# Tuning a helical minibinder against a Cryptococcus CipC-like protein

The chemical problem at this site is to cover a greasy helical surface while accommodating the charged side chains around it. The target is the CipC-like antibiotic response protein from Cryptococcus, possibly a single domain of it, and the binder is a helical miniprotein of 68 residues. Every structure and binding outcome here comes from computational prediction, with nothing measured.

Target sequence: MGLFDFFNNDPSGRDEVYNLDPNNQQHKAKLSHELIGGAAGFEAMKAYENHVARNGKPPSHAMAKEILAGLAAAEVDKLFETKGLDGWDREEAKRHARAQAERALDQSGQY

Starting binder sequence: SEDEIASRVRDLMLEVLAEVEELSPEEFARRRDRIFELMRGLSPEQRRQAREMMRLLRAIYEEDHPDQ

Predicted starting complex, target first:
Amino acid sequence: MGLFDFFNNDPSGRDEVYNLDPNNQQHKAKLSHELIGGAAGFEAMKAYENHVARNGKPPSHAMAKEILAGLAAAEVDKLFETKGLDGWDREEAKRHARAQAERALDQSGQY
Amino acid sequence: SEDEIASRVRDLMLEVLAEVEELSPEEFARRRDRIFELMRGLSPEQRRQAREMMRLLRAIYEEDHPDQ
Repeated sequence: MGLFDFFNNDPSGRDEVYNLDPNNQQHKAKLSHELIGGAAGFEAMKAYENHVARNGKPPSHAMAKEILAGLAAAEVDKLFETKGLDGWDREEAKRHARAQAERALDQSGQY
Repeated sequence: SEDEIASRVRDLMLEVLAEVEELSPEEFARRRDRIFELMRGLSPEQRRQAREMMRLLRAIYEEDHPDQ
């Protein structure tokens, strides 16, 4: 539980409870893609900070998100090509990486 | 540097993830201990993120190996 109660109100997770399949593989896959996305987002945040240090803050929140999302997607591609992640979904990992990076940007000081 | 340590911590976690179904409890514990040792060299912000990632990795391992 990394943040306040916001995650407790996500209705998408509750909908999966109605279809109680003892499918730990689906839960494991979600956690795995979240971990891969976090790893990529971590590197993307480093690259974004370097971009800001060299070039200044992007002129808008929308542009900052686009830059960071592109960095996150590129890091996911690099991870899939170098770390033997063939069993996971690259596009799902990219969705997680973008979402985590955008949330970090939003929490860091919002435009 | 803290950034080089962070990259190594990330790489180790992803190596564990790639092998998660194959690792014995003893092997997982050794990898975990090495990761924690490297985390000592991280900045506080990097360490907080690494702890969250390690929590995910442990949960993933436990779902494959439920008899802890």

In the starting model, the binder's first and third helices lie against a target patch that includes Leu35, Ile36, Ala39 and Phe42. The target's Lys28, Glu43, Lys46 and Lys83 border that patch. Each candidate makes one substitution in the baseline, the best design so far, and is compared with it.

## The first helix, near the target's Leu79 and Lys83

Provided Asp11→Lys is present, the binder's hold on the target is predicted to loosen sharply. In the baseline, the binder's Asp11 forms a salt bridge with the target's Lys83. With lysine there, the model cannot place the binder reliably. The likely reason is that an attractive pair has become two neighboring positive charges.

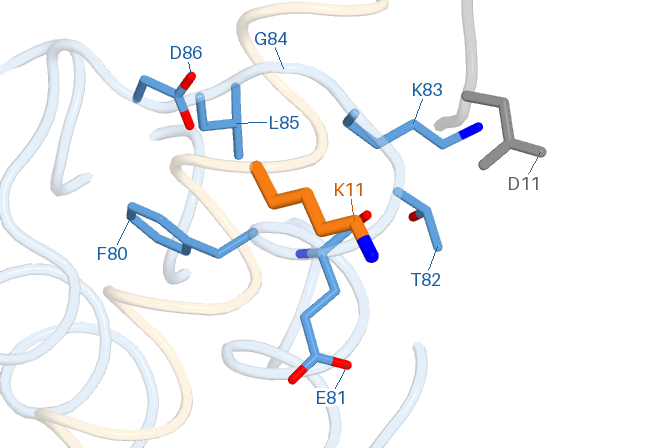
Asp11→Lys is laid onto the baseline pose near the target's Thr82, Lys83 and Asp86, with the old side chain gray, the new one orange and target residues blue. The close-ups each come from a single predicted structure, whose polar contacts are dashed; only those that persist from model to model count as bonds in the text.

Computationally, the binder carrying Leu14→Lys binds far less favorably than the baseline. The binder's Leu14 nestles among the target's Ile36, Ala39 and Leu79, and the candidate has no dependable docking arrangement. Lysine has a long hydrocarbon stem, but its charged tip would probably have to shed water to enter this nonpolar pocket.

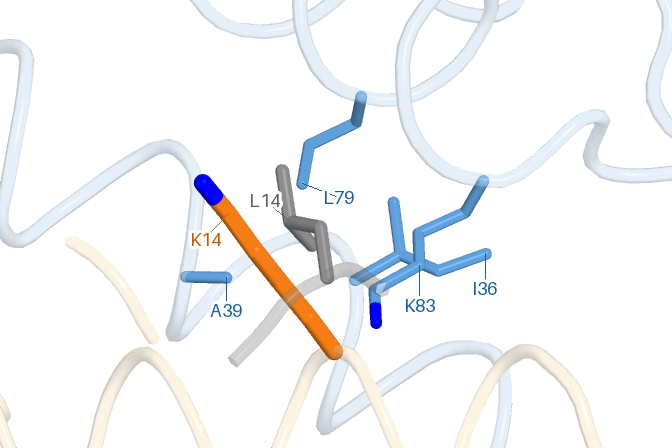
Leu14→Lys is shown with the target's Ile36, Ala39, Leu79 and Lys83.

## The third helix, from the target's Phe42 to His27

The Gln49→Ile variant loses predicted affinity. The binder's Gln49 rests against the target's Phe42. Isoleucine keeps that contact and also reaches the target's Met45, while the binder shifts position. An added hydrophobic contact would normally look helpful, so the contacts do not explain the loss.

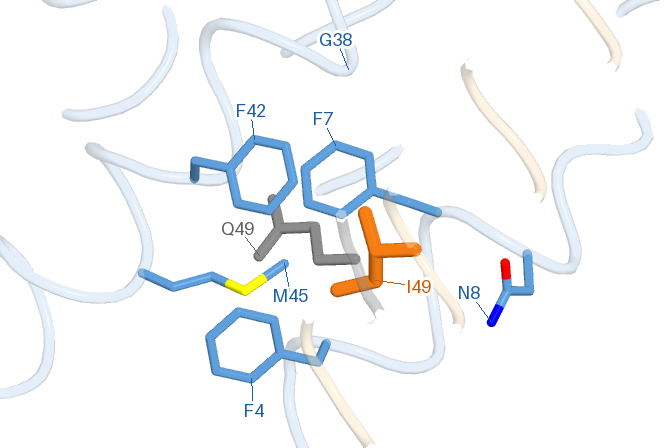
Gln49→Ile is shown with target residues including Phe7, Gly38, Phe42 and Met45.

With Glu63→Asp present, the modelled hold loosens. The binder's Glu63 lies against the target's His27 and hydrogen-bonds to it. Aspartate only grazes the target's Asn24, His27, Lys28 and Leu31. The charge is unchanged, which suggests that the side chain, now one methylene shorter, lacks the reach to settle against this surface.

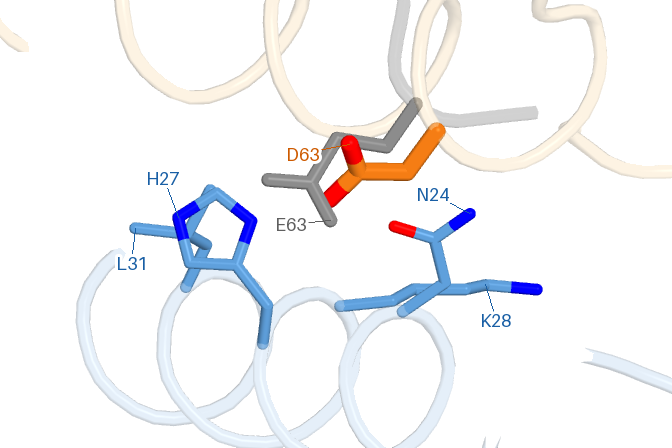
Glu63→Asp is shown with the target's Asn24, His27, Lys28 and Leu31.

## The pocket lined by the target's Ile36, Ala39 and Leu79

Computationally, the binder carrying Leu14→Asp compares very poorly with the baseline. Leucine's contacts with the target's Ile36, Ala39 and Leu79 give way to an uncertain placement of the whole binder. Both signs of charge have now fared badly here. The simplest inference is that the pocket needs nonpolar bulk, and that the target's nearby Lys83 cannot compensate for burying a carboxylate.

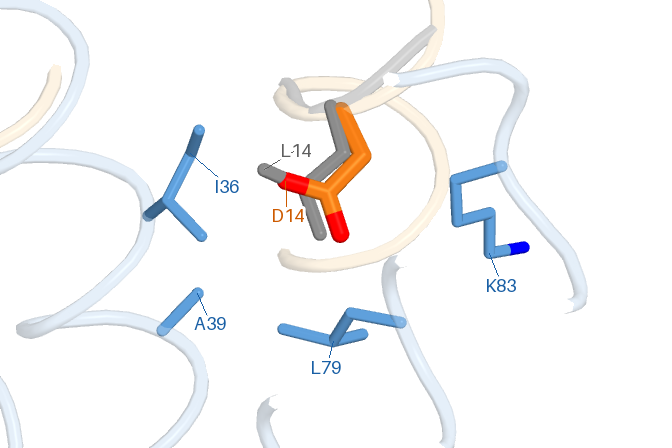
Leu14→Asp is laid onto the baseline pose beside the target's Ile36, Ala39, Leu79 and Lys83.

## Around the target's Lys28

The Asp64→Lys variant loses a great deal of predicted affinity. The binder's Asp64 sits against the target's Lys28 and forms a salt bridge with it, whereas the candidate finds no trustworthy binding position. Losing the carboxylate probably removes an anchor for this end of the third helix, and the new positive charge may add repulsion.

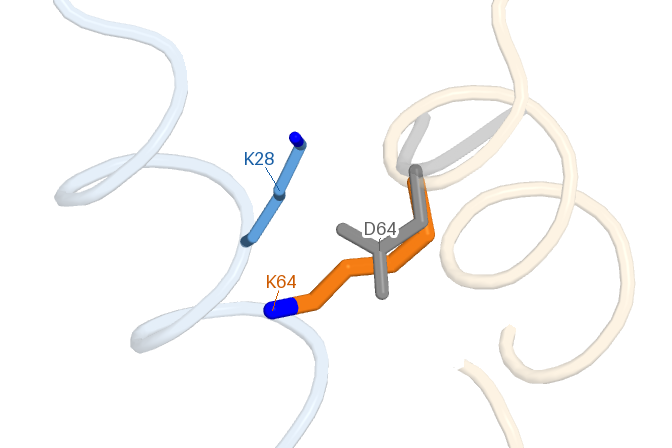
Asp64→Lys is shown with the target's Lys28.

Provided Glu21→Phe is present, the hold is expected to weaken greatly. The binder's Glu21 forms a salt bridge to the same target lysine from the first helix. With phenylalanine, the model again leaves the docking unresolved. An aromatic ring cannot supply the negative charge, and its bulk may be awkward at this polar edge. The starting design remains the baseline.

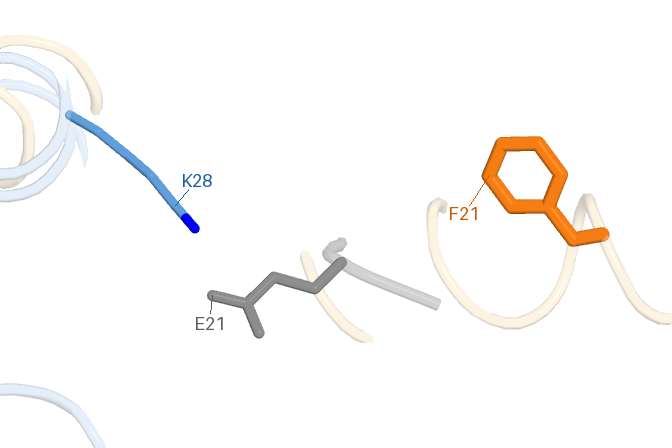
Glu21→Phe is laid onto the baseline pose beside the target's Lys28.

## The outer side of the third helix

Computationally, the binder carrying Glu62→Arg binds more favorably than the baseline. Neither the glutamate nor the arginine makes a lasting contact with the target, although the binder's pose changes. Direct contacts therefore do not account for the gain. One possibility is that arginine eases repulsion within the binder's acidic tail, which includes Glu63, Asp64 and Asp67. Arg62 is carried forward into the new baseline.

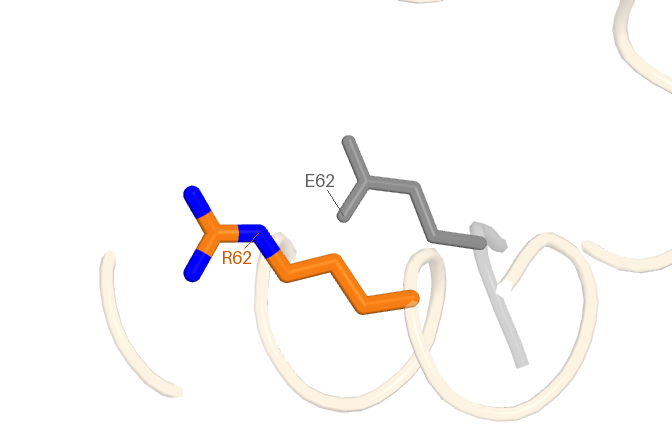
Glu62→Arg is shown with no target residue close enough to be drawn.

## The first helix, opposite the target's Ala39 and Glu43

The Arg10→Gly variant gains predicted affinity. In the baseline, the binder's Arg10 lies against the target's Ala39, Glu43 and Leu79. It forms a salt bridge with Glu43, but also brings its positive charge close to the target's Lys83. Glycine only brushes the target's Ala39 and Phe42.

The binder resettles, and its Met13 now meets the target's Leu35. There are apparent costs too: the binder's Asp3 loses a salt bridge to the target's Lys46, its Ile60 leaves the target's Leu35, and its Asp11 comes near the like-charged target Glu43. Glycine also tends to destabilize helices. Relief from crowding, or from repulsion by Lys83, may outweigh all this, though the candidate cannot separate the two. Gly10 joins Arg62 in the baseline.

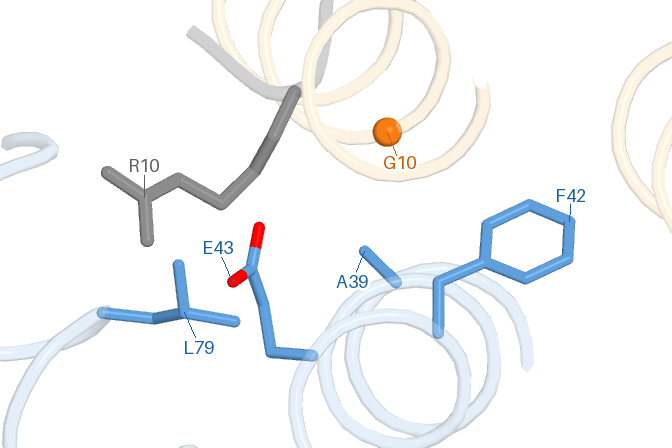
Arg10→Gly is shown with the target's Ala39, Phe42, Glu43 and Leu79.

## The target's Lys28 and Leu35

With Glu21→Asp present, the predicted hold stays about the same. The shorter acid still forms the salt bridge with the target's Lys28. Elsewhere, the binder's Asp64 no longer nestles against that lysine, and its Glu52 approaches the like-charged target Glu34. Taken with the phenylalanine result, this suggests that an acidic side chain suits position 21 and its exact length matters little. The baseline keeps Glu21.

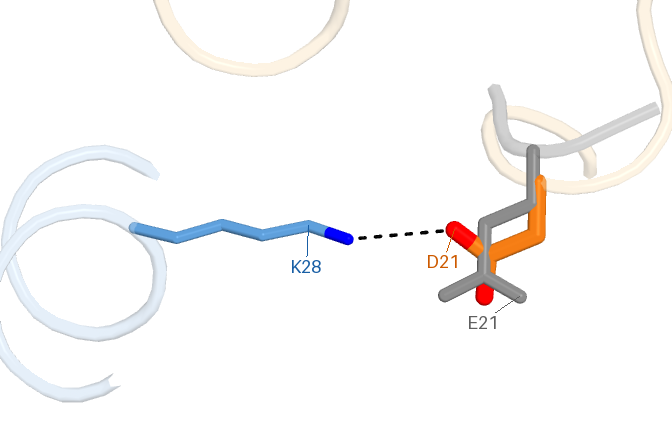
Glu21→Asp is shown with the target's Lys28.

Computationally, the binder carrying Leu57→Met binds comparably to the baseline. Both side chains lie against the target's Leu35. As the pose adjusts, the binder's Leu56 picks up the target's Leu31 and its Ile60 regains the target's Leu35, with no clear benefit. Methionine is nonpolar and similar in size to leucine, which probably lets it do the same job. Leu57 stays.

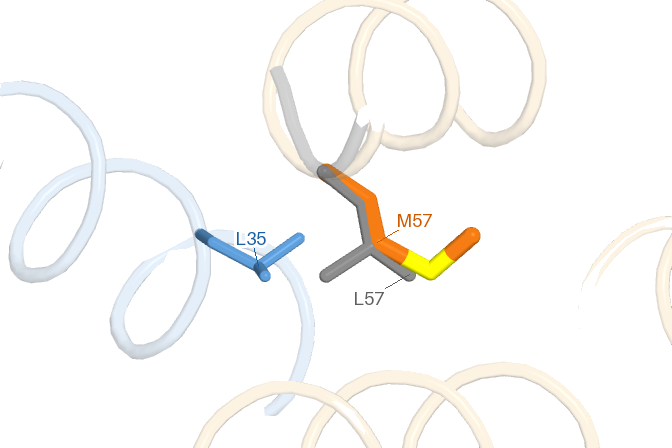
Leu57→Met is shown with the target's Leu35.

## The second helix and the target's N-terminus

The Phe36→Met variant keeps its predicted affinity. The binder's Phe36 touches the target's Phe7, while methionine has no persistent target partner. The binder's Leu56 again gains contact with the target's Leu31. Either the aromatic pairing contributes little or the gain elsewhere offsets its loss. The substitution is not carried forward.

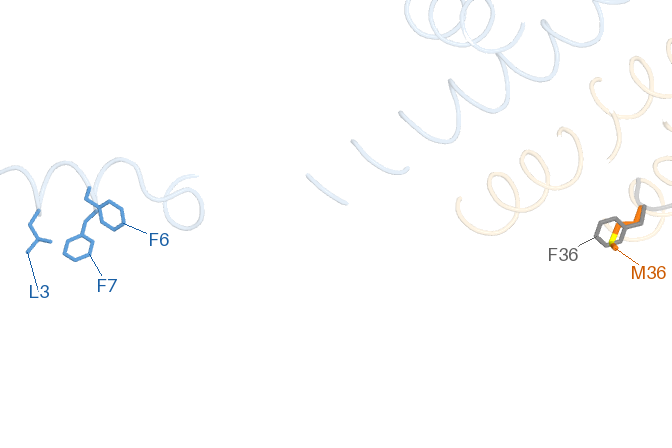
Phe36→Met is shown with the target's Leu3, Phe6 and Phe7.

Provided Arg40→Leu is present, the hold is expected to remain much as it is. The binder's Arg40 only skims the target's Leu3, and leucine makes no regular contact at all. The binder's Leu56 gains the target's Leu31, while its Asp64 loses close packing with the target's Lys28. Position 40 seems too peripheral for a hydrophobic side chain to bury useful surface, and Arg40 stays.

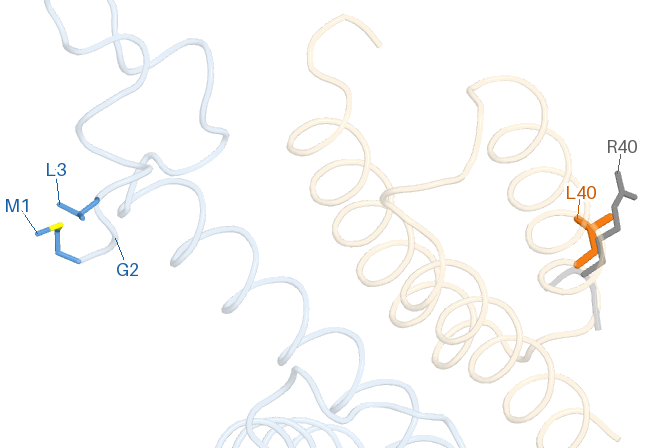
Arg40→Leu is shown with the target's Met1, Gly2 and Leu3.

## The end of the third helix, against the target's His27 and Lys28

Computationally, the binder carrying Glu63→Asp, now on the background with Gly10 and Arg62, binds less favorably than the baseline. Here the binder's Glu63 hydrogen-bonds to the target's His27 and leans on the target's Lys28. Aspartate keeps the hydrogen bond but gives up the Lys28 contact, and the pose moves. A missing hydrogen bond therefore cannot explain both results at this position. The better inference is that glutamate's extra length lets it bond and pack at once.

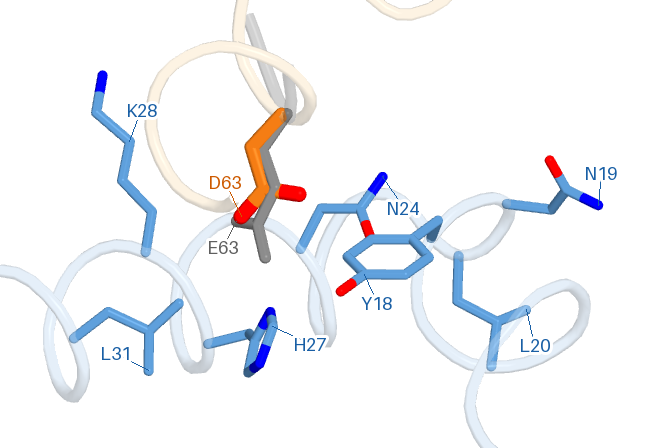
Glu63→Asp is shown with target residues including Asn24, His27, Lys28 and Leu31.

The Asp64→Asn variant suffers a large drop in predicted affinity. Aspartate's salt bridge and packing with the target's Lys28 are reduced to a hydrogen bond. The binder shifts, and that lysine also loses its salt bridge with the binder's Glu21 and its contact with the binder's Ile60. Asparagine is nearly the same shape as aspartate, so the charge itself appears to matter. This also fits the lysine result, and shows that repulsion is not needed to produce a large predicted loss here.

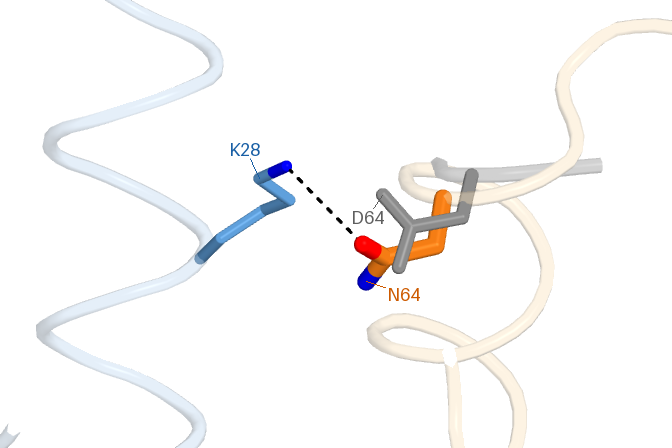
Asp64→Asn is shown with the target's Lys28.

With Ile60→Leu present, the modelled hold is essentially unchanged. The binder's Ile60 contacts the target's Lys28, Leu31 and Ser32, and leucine retains Lys28 and Leu31. In the shifted pose, the binder's Leu17 also leaves the target's Ser32. The target's Lys28 loses its salt bridge with the binder's Glu21 and its close packing with the binder's Asp64.

Either aliphatic shape seems acceptable. The result also cautions that the Glu21 bridge is not indispensable in every pose, so phenylalanine at position 21 may have done more than remove a charge. Ile60 is retained.

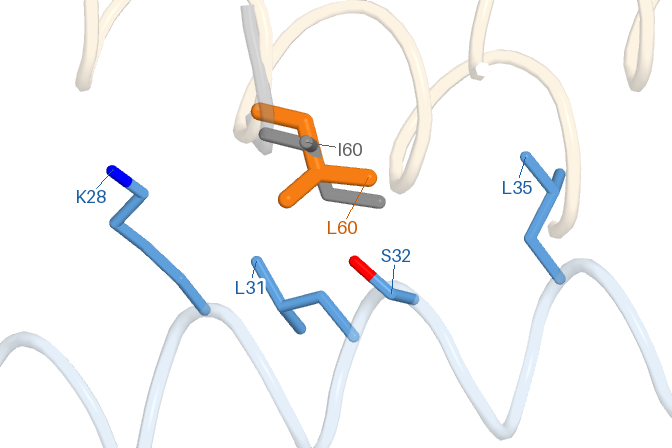
Ile60→Leu is shown with the target's Lys28, Leu31, Ser32 and Leu35.

## The start of the third helix, near the target's Gln107

Computationally, the binder carrying Glu45→Ile binds about as well as the baseline. Glutamate and isoleucine both rest against the target's Gln107. The pose shifts, and the binder's Leu56 gains the target's Leu31. This edge contact apparently does not depend on charge, and Glu45 stays.

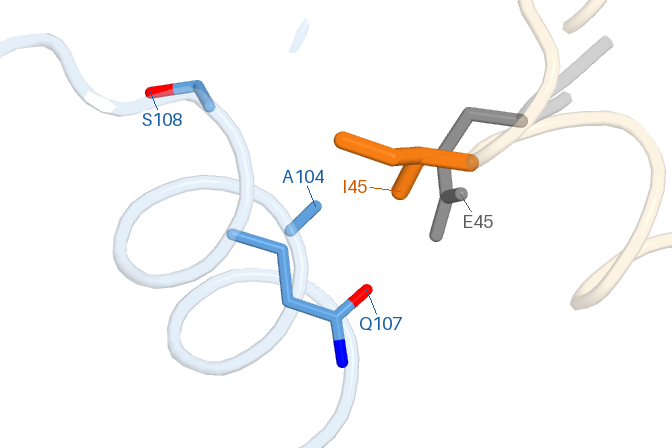
Glu45→Ile is shown with the target's Ala104, Gln107 and Ser108.

## The complete interface

The best design overall carries Arg10→Gly/Glu62→Arg. It is predicted to bind far better than the starting design, and its interface is modelled with confidence.

Final binder sequence: SEDEIASRVGDLMLEVLAEVEELSPEEFARRRDRIFELMRGLSPEQRRQAREMMRLLRAIYREDHPDQ

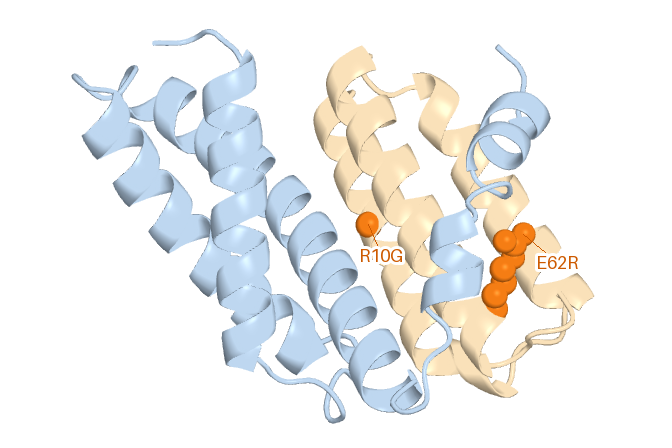
The final complex is shown with the target pale blue, the binder pale orange and the changed residues, Gly10 and Arg62, as orange spheres.

## What this target asks of a binder

The predictions favor a nonpolar center held in place by acidic side chains at its borders. The binder's Leu14 fills the pocket formed by the target's Ile36, Ala39 and Leu79, where either charge should be avoided. The binder's Met13, Leu17, Met53, Leu56 and Leu57 surround the target's Leu35, although only Leu57 among them is tested. Methionine is tolerated at binder position 57, as is leucine at nearby position 60.

At the borders, the models favor the binder's Asp11 opposite the target's Lys83, and both Asp64 and an acid at position 21 opposite the target's Lys28. Charge reversal at binder positions 11 or 64, a neutral amide at 64 and phenylalanine at 21 all carry large predicted penalties. Binder position 63 prefers glutamate to aspartate for reaching the target's His27 and Lys28.

The predictions also favor glycine over arginine at binder position 10, despite the lost salt bridge, and arginine over glutamate at position 62, away from the target. New hydrophobic side chains offer no predicted gain at binder positions 40 and 45, and isoleucine at 49 does worse than glutamine even though it touches more of the target.